A nanobody against the UPF0102 protein ENN72_02145

The surface this nanobody covers on its target, the UPF0102 protein ENN72_02145 from a Bacillota bacterium, comprises one face of a helix, the loop and strand that follow it, and the C-terminal tail. All structures and outcomes here are model predictions, and none comes from an experiment.

Target sequence: MSSNREIGAHAENKAAEYLKQKGYHILEQNFRTPLGEIDIIAKNKRDIVFCEVKYRKGVKAPSLEMINKDKQKKIIKAAYAYIKKNEHKWKKPYDFRFDALGLSDREVIHIEGAFYEC

Starting nanobody: QVQLQESGGGLVQAGGSLRLSCAASGTTSDPPIMGWYRQAPGKERELVASIVSERARSYADSVKGRFTISRDNAKNTVYLQMNSLKPEDTAVYYCAVGGRDLAGYRSIYPYWGQGTQVTVSS

Folding the sequences together gives this model.
């Protein structure tokens, strides 16, 4: 059977392809910091989107309310690190948001603005 | 020690506008992360808008397109321009401040103002 890392990489590649089909440009996958990590970072004309990817084998995509508060804080901290690292390259301001993508073998569920800092 | 002074709240009719401001003093050497949160009675405090830098902002879906966050870096002052106000925007609005270096922080925003009331009548 595939390792959890192999399964996670497959799901992330499918999520990235979904986002590309929706018109996003993928900026980075698997962005890691000591404080947290982000599965996919993408942008469109106005927004930079920090995406968490969840995968469940089978027909139905996983429930997205399962991103607990501790995980949300880690993603937010990693997002701020990404912004600090890269903002000098941006020619204009961006709005940013945190999305969730749930994938199965058959479907994709995309929740825009799935959480925000609190 | 960081101190926060909010102003600009009040009573306004639906469809109207208000501009909130928040001055931070006792500042750090770096531009801080600043944001606006709100809390209606019986509800949890929620993000309205944040400004992480001159080039990075975030908005709650419920206010996107109607509210604009901005910052005067020289004065460490953040503003919230609130247009097309709705009765559901009624809340106490809080200014929050944090550092861009989050190592060691338990909260992204360790410093909070006392709040300013915004009331939107129908």
């Amino acid at each position: 059977m595939s390792s959890n890392r192999e399964i996670g990489a497959h799901a992330e590649n499918k999520a990235a392809e979904y986002l590309k089909q929706k018109g996003y440009h993928i900026l980075e996958q698997n962005f890691r910091t000591p404080l947290g990590e982000i599965d996919i970072i993408a942008k469109n004309k106005r927004d930079i989107v920090f995406c968490e990817v969840k995968y469940r084998k089978g027909v139905k995509a996983p429930s997205l309310e399962m991103i607990n508060k501790d995980k949300q804080k880690k993603i937010i901290k990693a997002a701020y690190a990404y912004i600090k690292k890269n903002e000098h390259k941006w020619k204009k301001p961006y709005d940013f948001r945190f999305d969730a993508l749930g994938l199965s073998d058959r479907e994709v569920i995309h929740i825009e603005g799935a959480f925000y800092e609190c | 020690q960081v101190q926060l002074q909010e102003s600009g709240g009040g009573l306004v009719q639906a469809g109207g506008s208000l501009r909130l401001s928040c001055a931070a003093s006792g500042t750090t050497s770096d531009p801080p992360i600043m944001g606006w949160y709100r809390q209606a009675p019986g509800k949890e405090r929620e993000l309205v808008a944040s400004i992480v830098s001159e080039r990075a902002r975030s908005y709650a879906d419920s206010v996107k397109g109607r509210f604009t966050i901005s910052r005067d870096n020289a004065k460490n002052t953040v503003y919230l321009q609130m247009n097309s106000l709705k009765p559901e925007d009624t809340a106490v609005y809080y200014c929050a401040v944090g550092g861009r270096d989050l190592a060691g922080y338990r909260s992204i925003y360790p410093y909070w103002g006392q709040g300013t009331q915004v009331t939107v009548s129908s």

Nanobody residues are numbered sequentially along the chain, without an antibody numbering scheme. Initially, the binder's CDR2 pairs with the target's strand at Tyr94 and Phe96, CDR1 and CDR3 meet the helix around Tyr80, and the framework lies against the tail. Every replacement is made in the binder, on the best design so far.

The first mutant is Ser53→Arg + Arg57→Ala, in CDR2. Ser53 hydrogen-bonds to the target's Glu87, while Arg57 pairs through its backbone with the target's Tyr94 and Phe96. With these replacements, the binder is predicted to bind far less avidly. No reliable pose emerges. Arginine may crowd position 53, or alanine may support the strand pairing poorly.

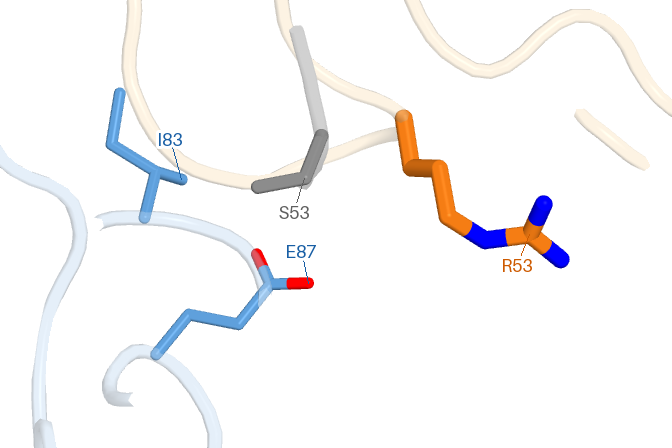
Ser53→Arg overlaid on the earlier pose near target Ile83 and Glu87, with the old side chain gray, the new one orange and target residues blue. These views use one predicted model apiece and draw its polar contacts as dashes; some don't hold up in repeat predictions, and the text doesn't count them.

Pro32→Phe alters a CDR1 residue with no lasting target contact. The predicted consequence for complex formation is essentially none. The new ring rests against the target's Tyr80 and Lys84, so added contact need not bring a gain. The replacement is not retained.

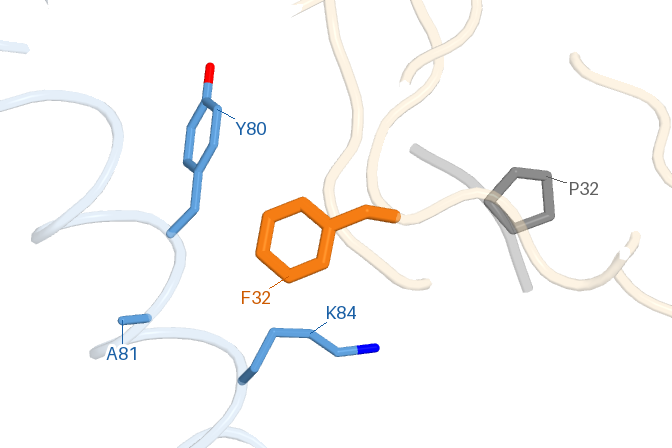
Pro32→Phe beside target Tyr80, Ala81 and Lys84.

Ser53→Asn + Ala56→Leu changes the serine bonded to the target's Glu87 and an alanine nestled against its Ile83 and Phe96. If both are made, the binder is expected to bind much worse. The complex has no dependable pose. Both side chains grow, which suggests a shortage of room at one position or both.

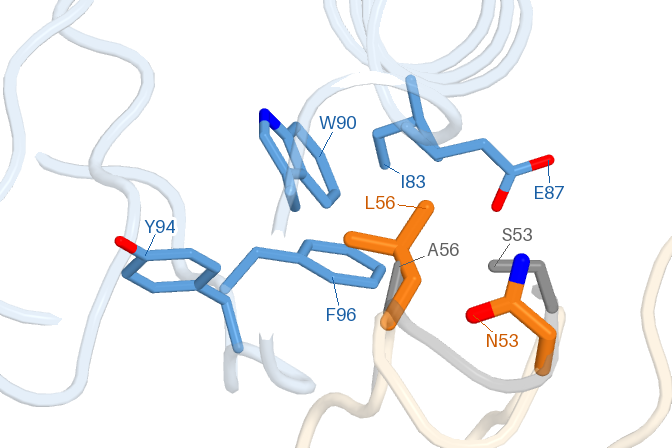
Ser53→Asn + Ala56→Leu overlaid on the earlier pose, with target Ile83, Glu87, Trp90 and Phe96.

In Glu54→Asp + Tyr59→Leu, also in CDR2, the original glutamate grazes the target's Pro93 and the tyrosine lies against its Asp95. The prediction is a large regression from the best design so far. The binder cannot be placed with confidence, and the modest original contacts do not explain why.

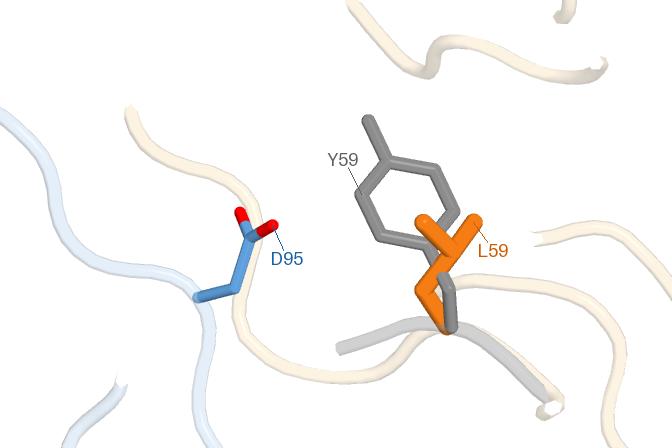
Tyr59→Leu overlaid on the earlier pose beside target Asp95.

Next comes Arg55→Tyr + Ala103→Leu. Arg55, in CDR2, lies against the target's Glu87 and Trp90, hydrogen-bonds to the Trp90 backbone and pairs with Tyr94. Ala103, in CDR3, brushes the target's Leu35. With this pair, the binder may well bind just as before, according to the prediction. Tyr55 keeps the packing and pairing but lacks the Trp90 hydrogen bond, and Leu103 settles against Leu35. Gains and losses may cancel, and neither replacement is kept.

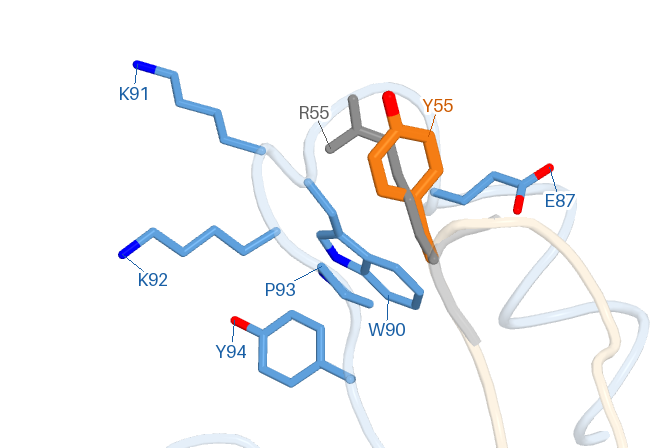
Arg55→Tyr among target Glu87, Trp90, Pro93 and Tyr94.

Arg57→Val + Tyr109→Arg changes the strand-pairing arginine and a CDR3 tyrosine that skims the target's Tyr80 and Glu117. The computed effect on complex formation is a loss. Val57 preserves the pairing and touches the target's Asp95, and Arg109 forms a salt bridge with Glu117. However, binder Tyr37 loses its hydrogen bond to the Glu117 backbone and binder Leu102 leaves Tyr80, so the new contacts may come at the expense of existing ones.

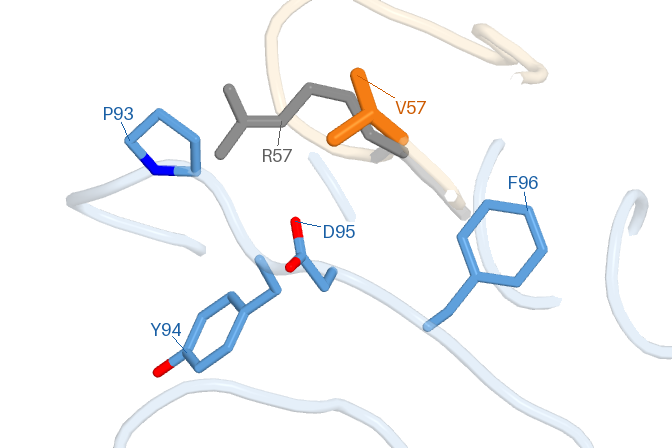
Arg57→Val beside target Pro93, Tyr94, Asp95 and Phe96.

Arg57→Tyr + Ala103→Met alters the same arginine and the alanine near the target's Leu35. If these are made, the binder is predicted to bind far worse. No trustworthy pose is found. Position 103 has already accepted leucine, which casts suspicion on Tyr57 without isolating it.

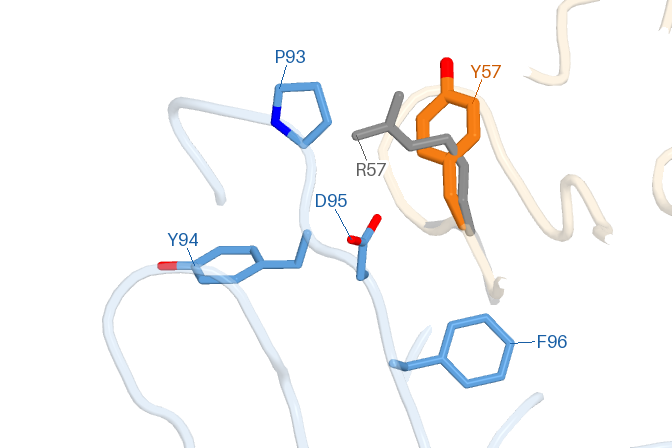
Arg57→Tyr with target Pro93, Tyr94, Asp95 and Phe96.

Arg55→Tyr + Arg57→Ile replaces both arginines that pair with the target's Tyr94. Modelled binding falls far below that of the best design so far, and the pose is uncertain. Since Tyr55 was tolerated earlier, Ile57 is the likelier cause. A residue that bonds through its backbone may still need a particular side chain.

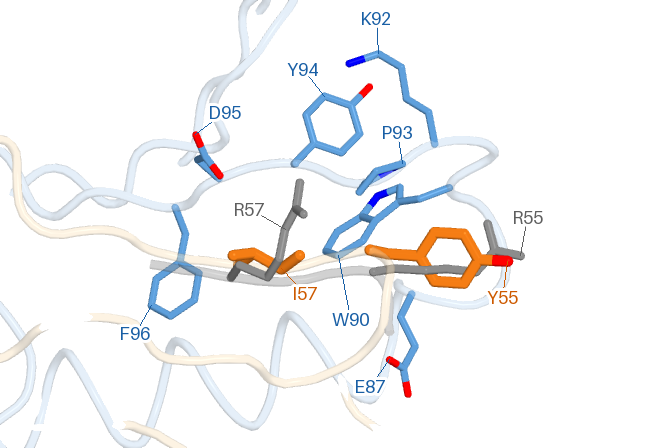
Arg55→Tyr + Arg57→Ile along target Trp90, Tyr94, Asp95 and Phe96.

Arg57→Tyr + Tyr109→His combines a change at the paired strand with one at the residue lightly touching the target's Tyr80 and Glu117. The binder is expected to bind much less avidly. Again there is no credible pose. Every mutant lacking Arg57 has fared worse, perhaps because its positive charge suits the target's nearby Asp95, though it has never been replaced alone.

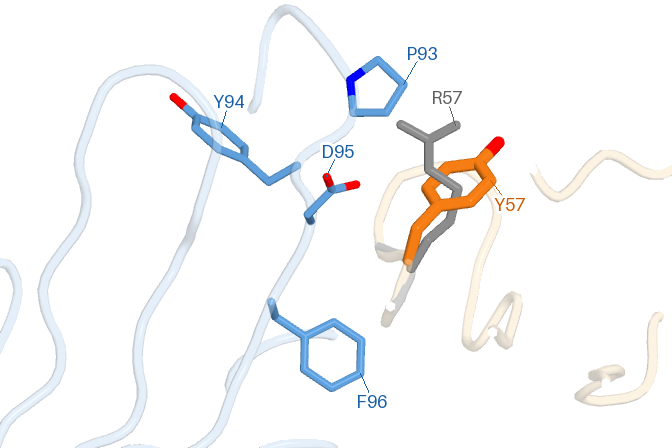
Arg57→Tyr against the target segment from Pro93 to Phe96.

Arg55→Ser + Leu102→Glu shortens the side chain lying on the target's Glu87 and Trp90 and replaces a CDR3 leucine resting on its Lys77 and Tyr80. The predicted result for complex formation is a large loss. No pose is convincing. Serine may be too small to cover Trp90, or a charge may be unwelcome beside Tyr80.

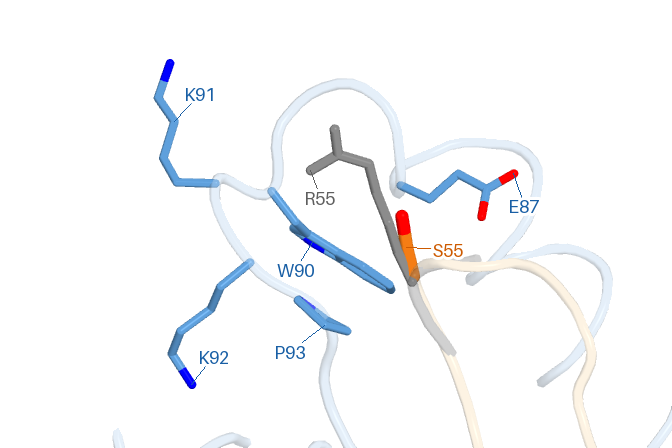
Arg55→Ser near target Glu87, Trp90 and Pro93.

Pro32→Phe + Ile108→Asn changes the proline that makes no regular contact and a CDR3 isoleucine packed against the target's Ile76 and Tyr80. If both are made, the binder is predicted to bind better. Phe32 again meets the target's Tyr80 and Lys84, while Asn108 only grazes Tyr80 and Glu117. Binder Glu54 gains a backbone hydrogen bond to the target's Glu87 and binder Arg57 reaches its Pro93, though binder Ser58 and Leu102 each lose a contact. Because Phe32 alone was neutral, Asn108 makes the difference, possibly by letting the binder reseat, and it may need Phe32 to do so. Both are carried forward.

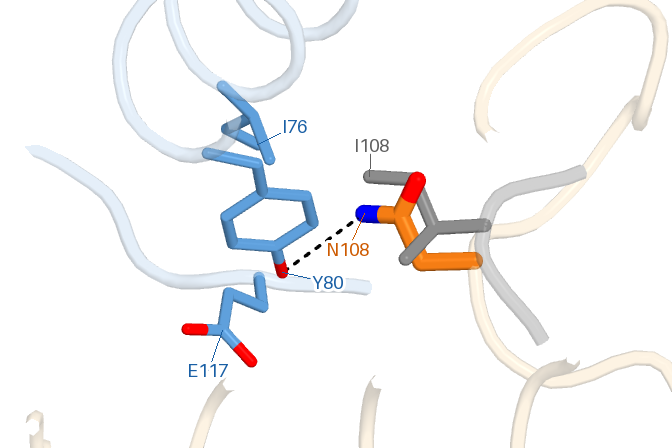
Ile108→Asn near target Ile76, Tyr80 and Glu117.

Val52→Pro alters a CDR2 residue tucked among the target's Tyr80, Ile83 and Phe96. The prediction is a step back from the best design so far. Proline misses Ile83, binder Phe32 comes off the helix, and binder Glu54 loses its bond to the target's Glu87. Proline's constrained backbone and different shape probably disturb the fit.

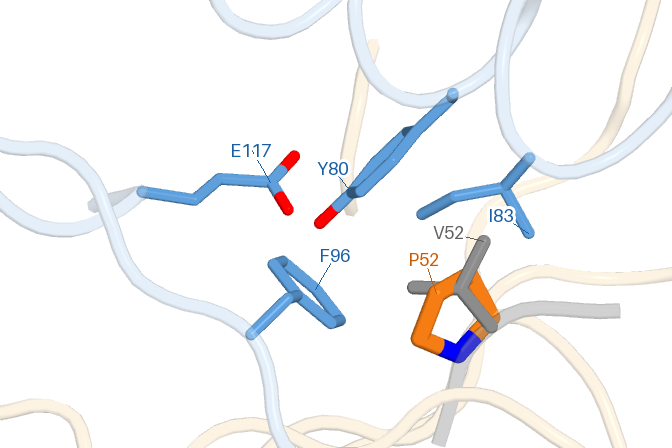
Val52→Pro among target Tyr80, Ile83 and Phe96.

Phe32→Trp + Tyr109→Arg enlarges the ring on the target's Tyr80 and Lys84 and replaces the tyrosine skimming its Glu117. With this pair, predicted binding is far weaker. Trp32 keeps both partners, but Arg109 finds none, and binder Glu54 and Arg57 lose their packing on the target's Glu87 and Pro93. The larger ring may shift the binder, although Arg109 has now appeared in two poorer mutants.

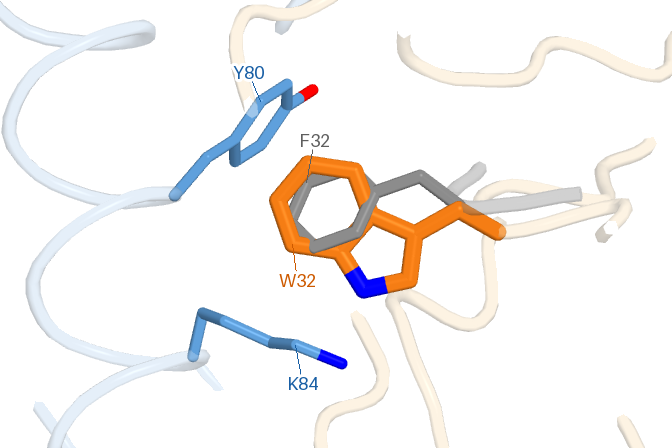
Phe32→Trp beside target Tyr80 and Lys84.

Arg55→Leu + Ser58→Phe lies in CDR2. Arg55 now contacts the target's Trp90 and Tyr94, and Ser58 touches its Phe96. The computed effect on complex formation is a gain. Leu55 covers the target's Trp90 and Pro93 while its backbone bonds to Glu87 and Tyr94, and Phe58 spans the target's Phe96 and Tyr116. Binder Ala56 also reaches Trp90. Burying more nonpolar surface plausibly outweighs the hydrogen bonds lost, including those from binder Asp61 to Tyr116. Neither replacement can be credited separately, and both are kept.

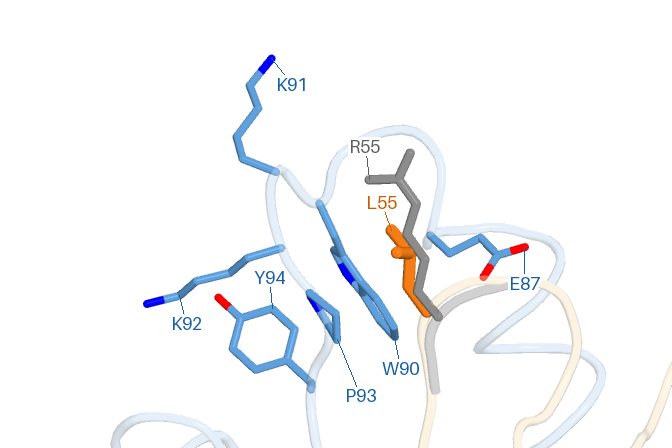
Arg55→Leu among target Glu87, Trp90, Pro93 and Tyr94.

Glu54→Ser shortens a residue that leans on the target's Glu87 and bonds to it through the backbone. If it is made, the binder is expected to bind about equally well. The packing disappears but the hydrogen bond survives, suggesting that the backbone does the useful work here. Glu54 stays.

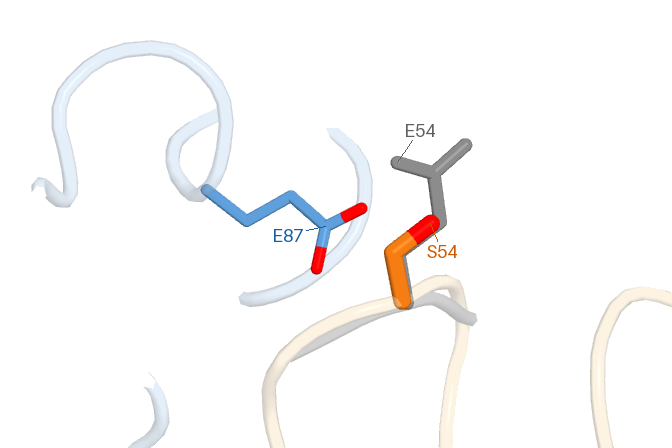
Glu54→Ser beside target Glu87.

Ser53→Gly removes the hydroxyl that hydrogen-bonds to the target's Glu87. The prediction is an improvement on the best design so far, and the replacement is kept. Glycine makes only faint contact with Glu87, so contacts do not explain the gain. It may ease a tight turn or relieve crowding, which would also fit the poor showing of the mutants carrying arginine or asparagine here.

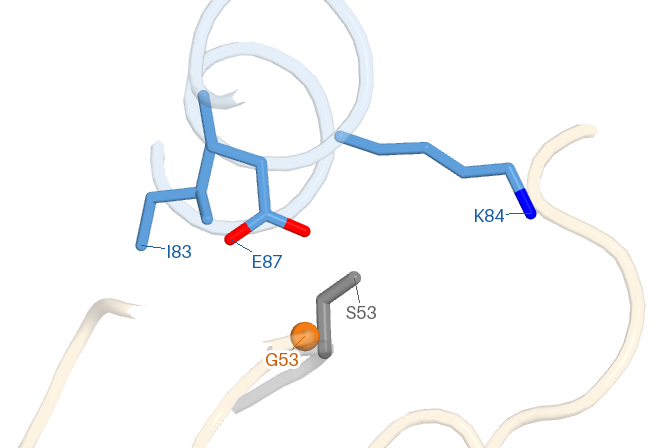
Ser53→Gly near target Ile83, Lys84 and Glu87.

The best design overall carries Pro32→Phe + Ser53→Gly + Arg55→Leu + Ser58→Phe + Ile108→Asn. It is predicted to bind far better than the starting nanobody, with a confidently modelled interface.

Final nanobody: QVQLQESGGGLVQAGGSLRLSCAASGTTSDPFIMGWYRQAPGKERELVASIVGELARFYADSVKGRFTISRDNAKNTVYLQMNSLKPEDTAVYYCAVGGRDLAGYRSNYPYWGQGTQVTVSS

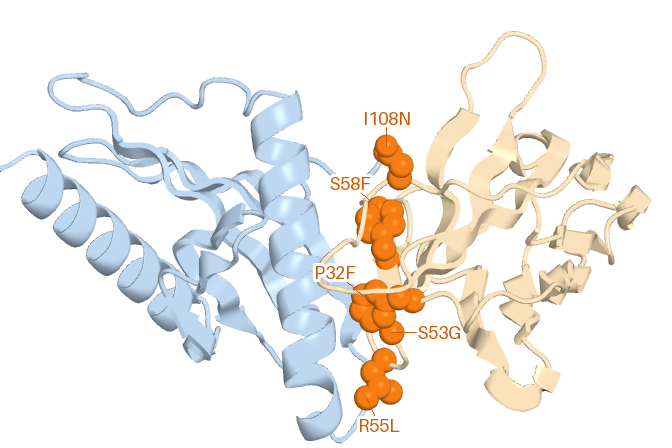
The final complex, with the target pale blue, the binder pale orange and side chains that differ from the start as orange spheres.

The predictions favor a binder whose CDR2 pairs with the target's Tyr94 and Phe96 and covers the nonpolar surface around them. In the binder, that means Val52 and a small Ala56 against the target's Ile83 and Phe96, leucine at 55 over its Trp90 and Pro93, and an aromatic ring at 58 between its Phe96 and Tyr116. Binder Arg57, which in the final design forms a salt bridge with the target's Asp95, is best retained, as is Tyr59 beside it. Glycine suits position 53, while 54 accepts glutamate or serine. Outside CDR2, the favored pairing is Phe32 on the target's Tyr80 with a polar Asn108, whose backbone finally bonds to the target's Glu117.

The predictions disfavor proline at binder position 52. Less certainly, since these came in pairs, they also warn against larger side chains at 53 or 56, replacing Arg57, serine at 55, tryptophan at 32, glutamate at 102 and arginine at 109.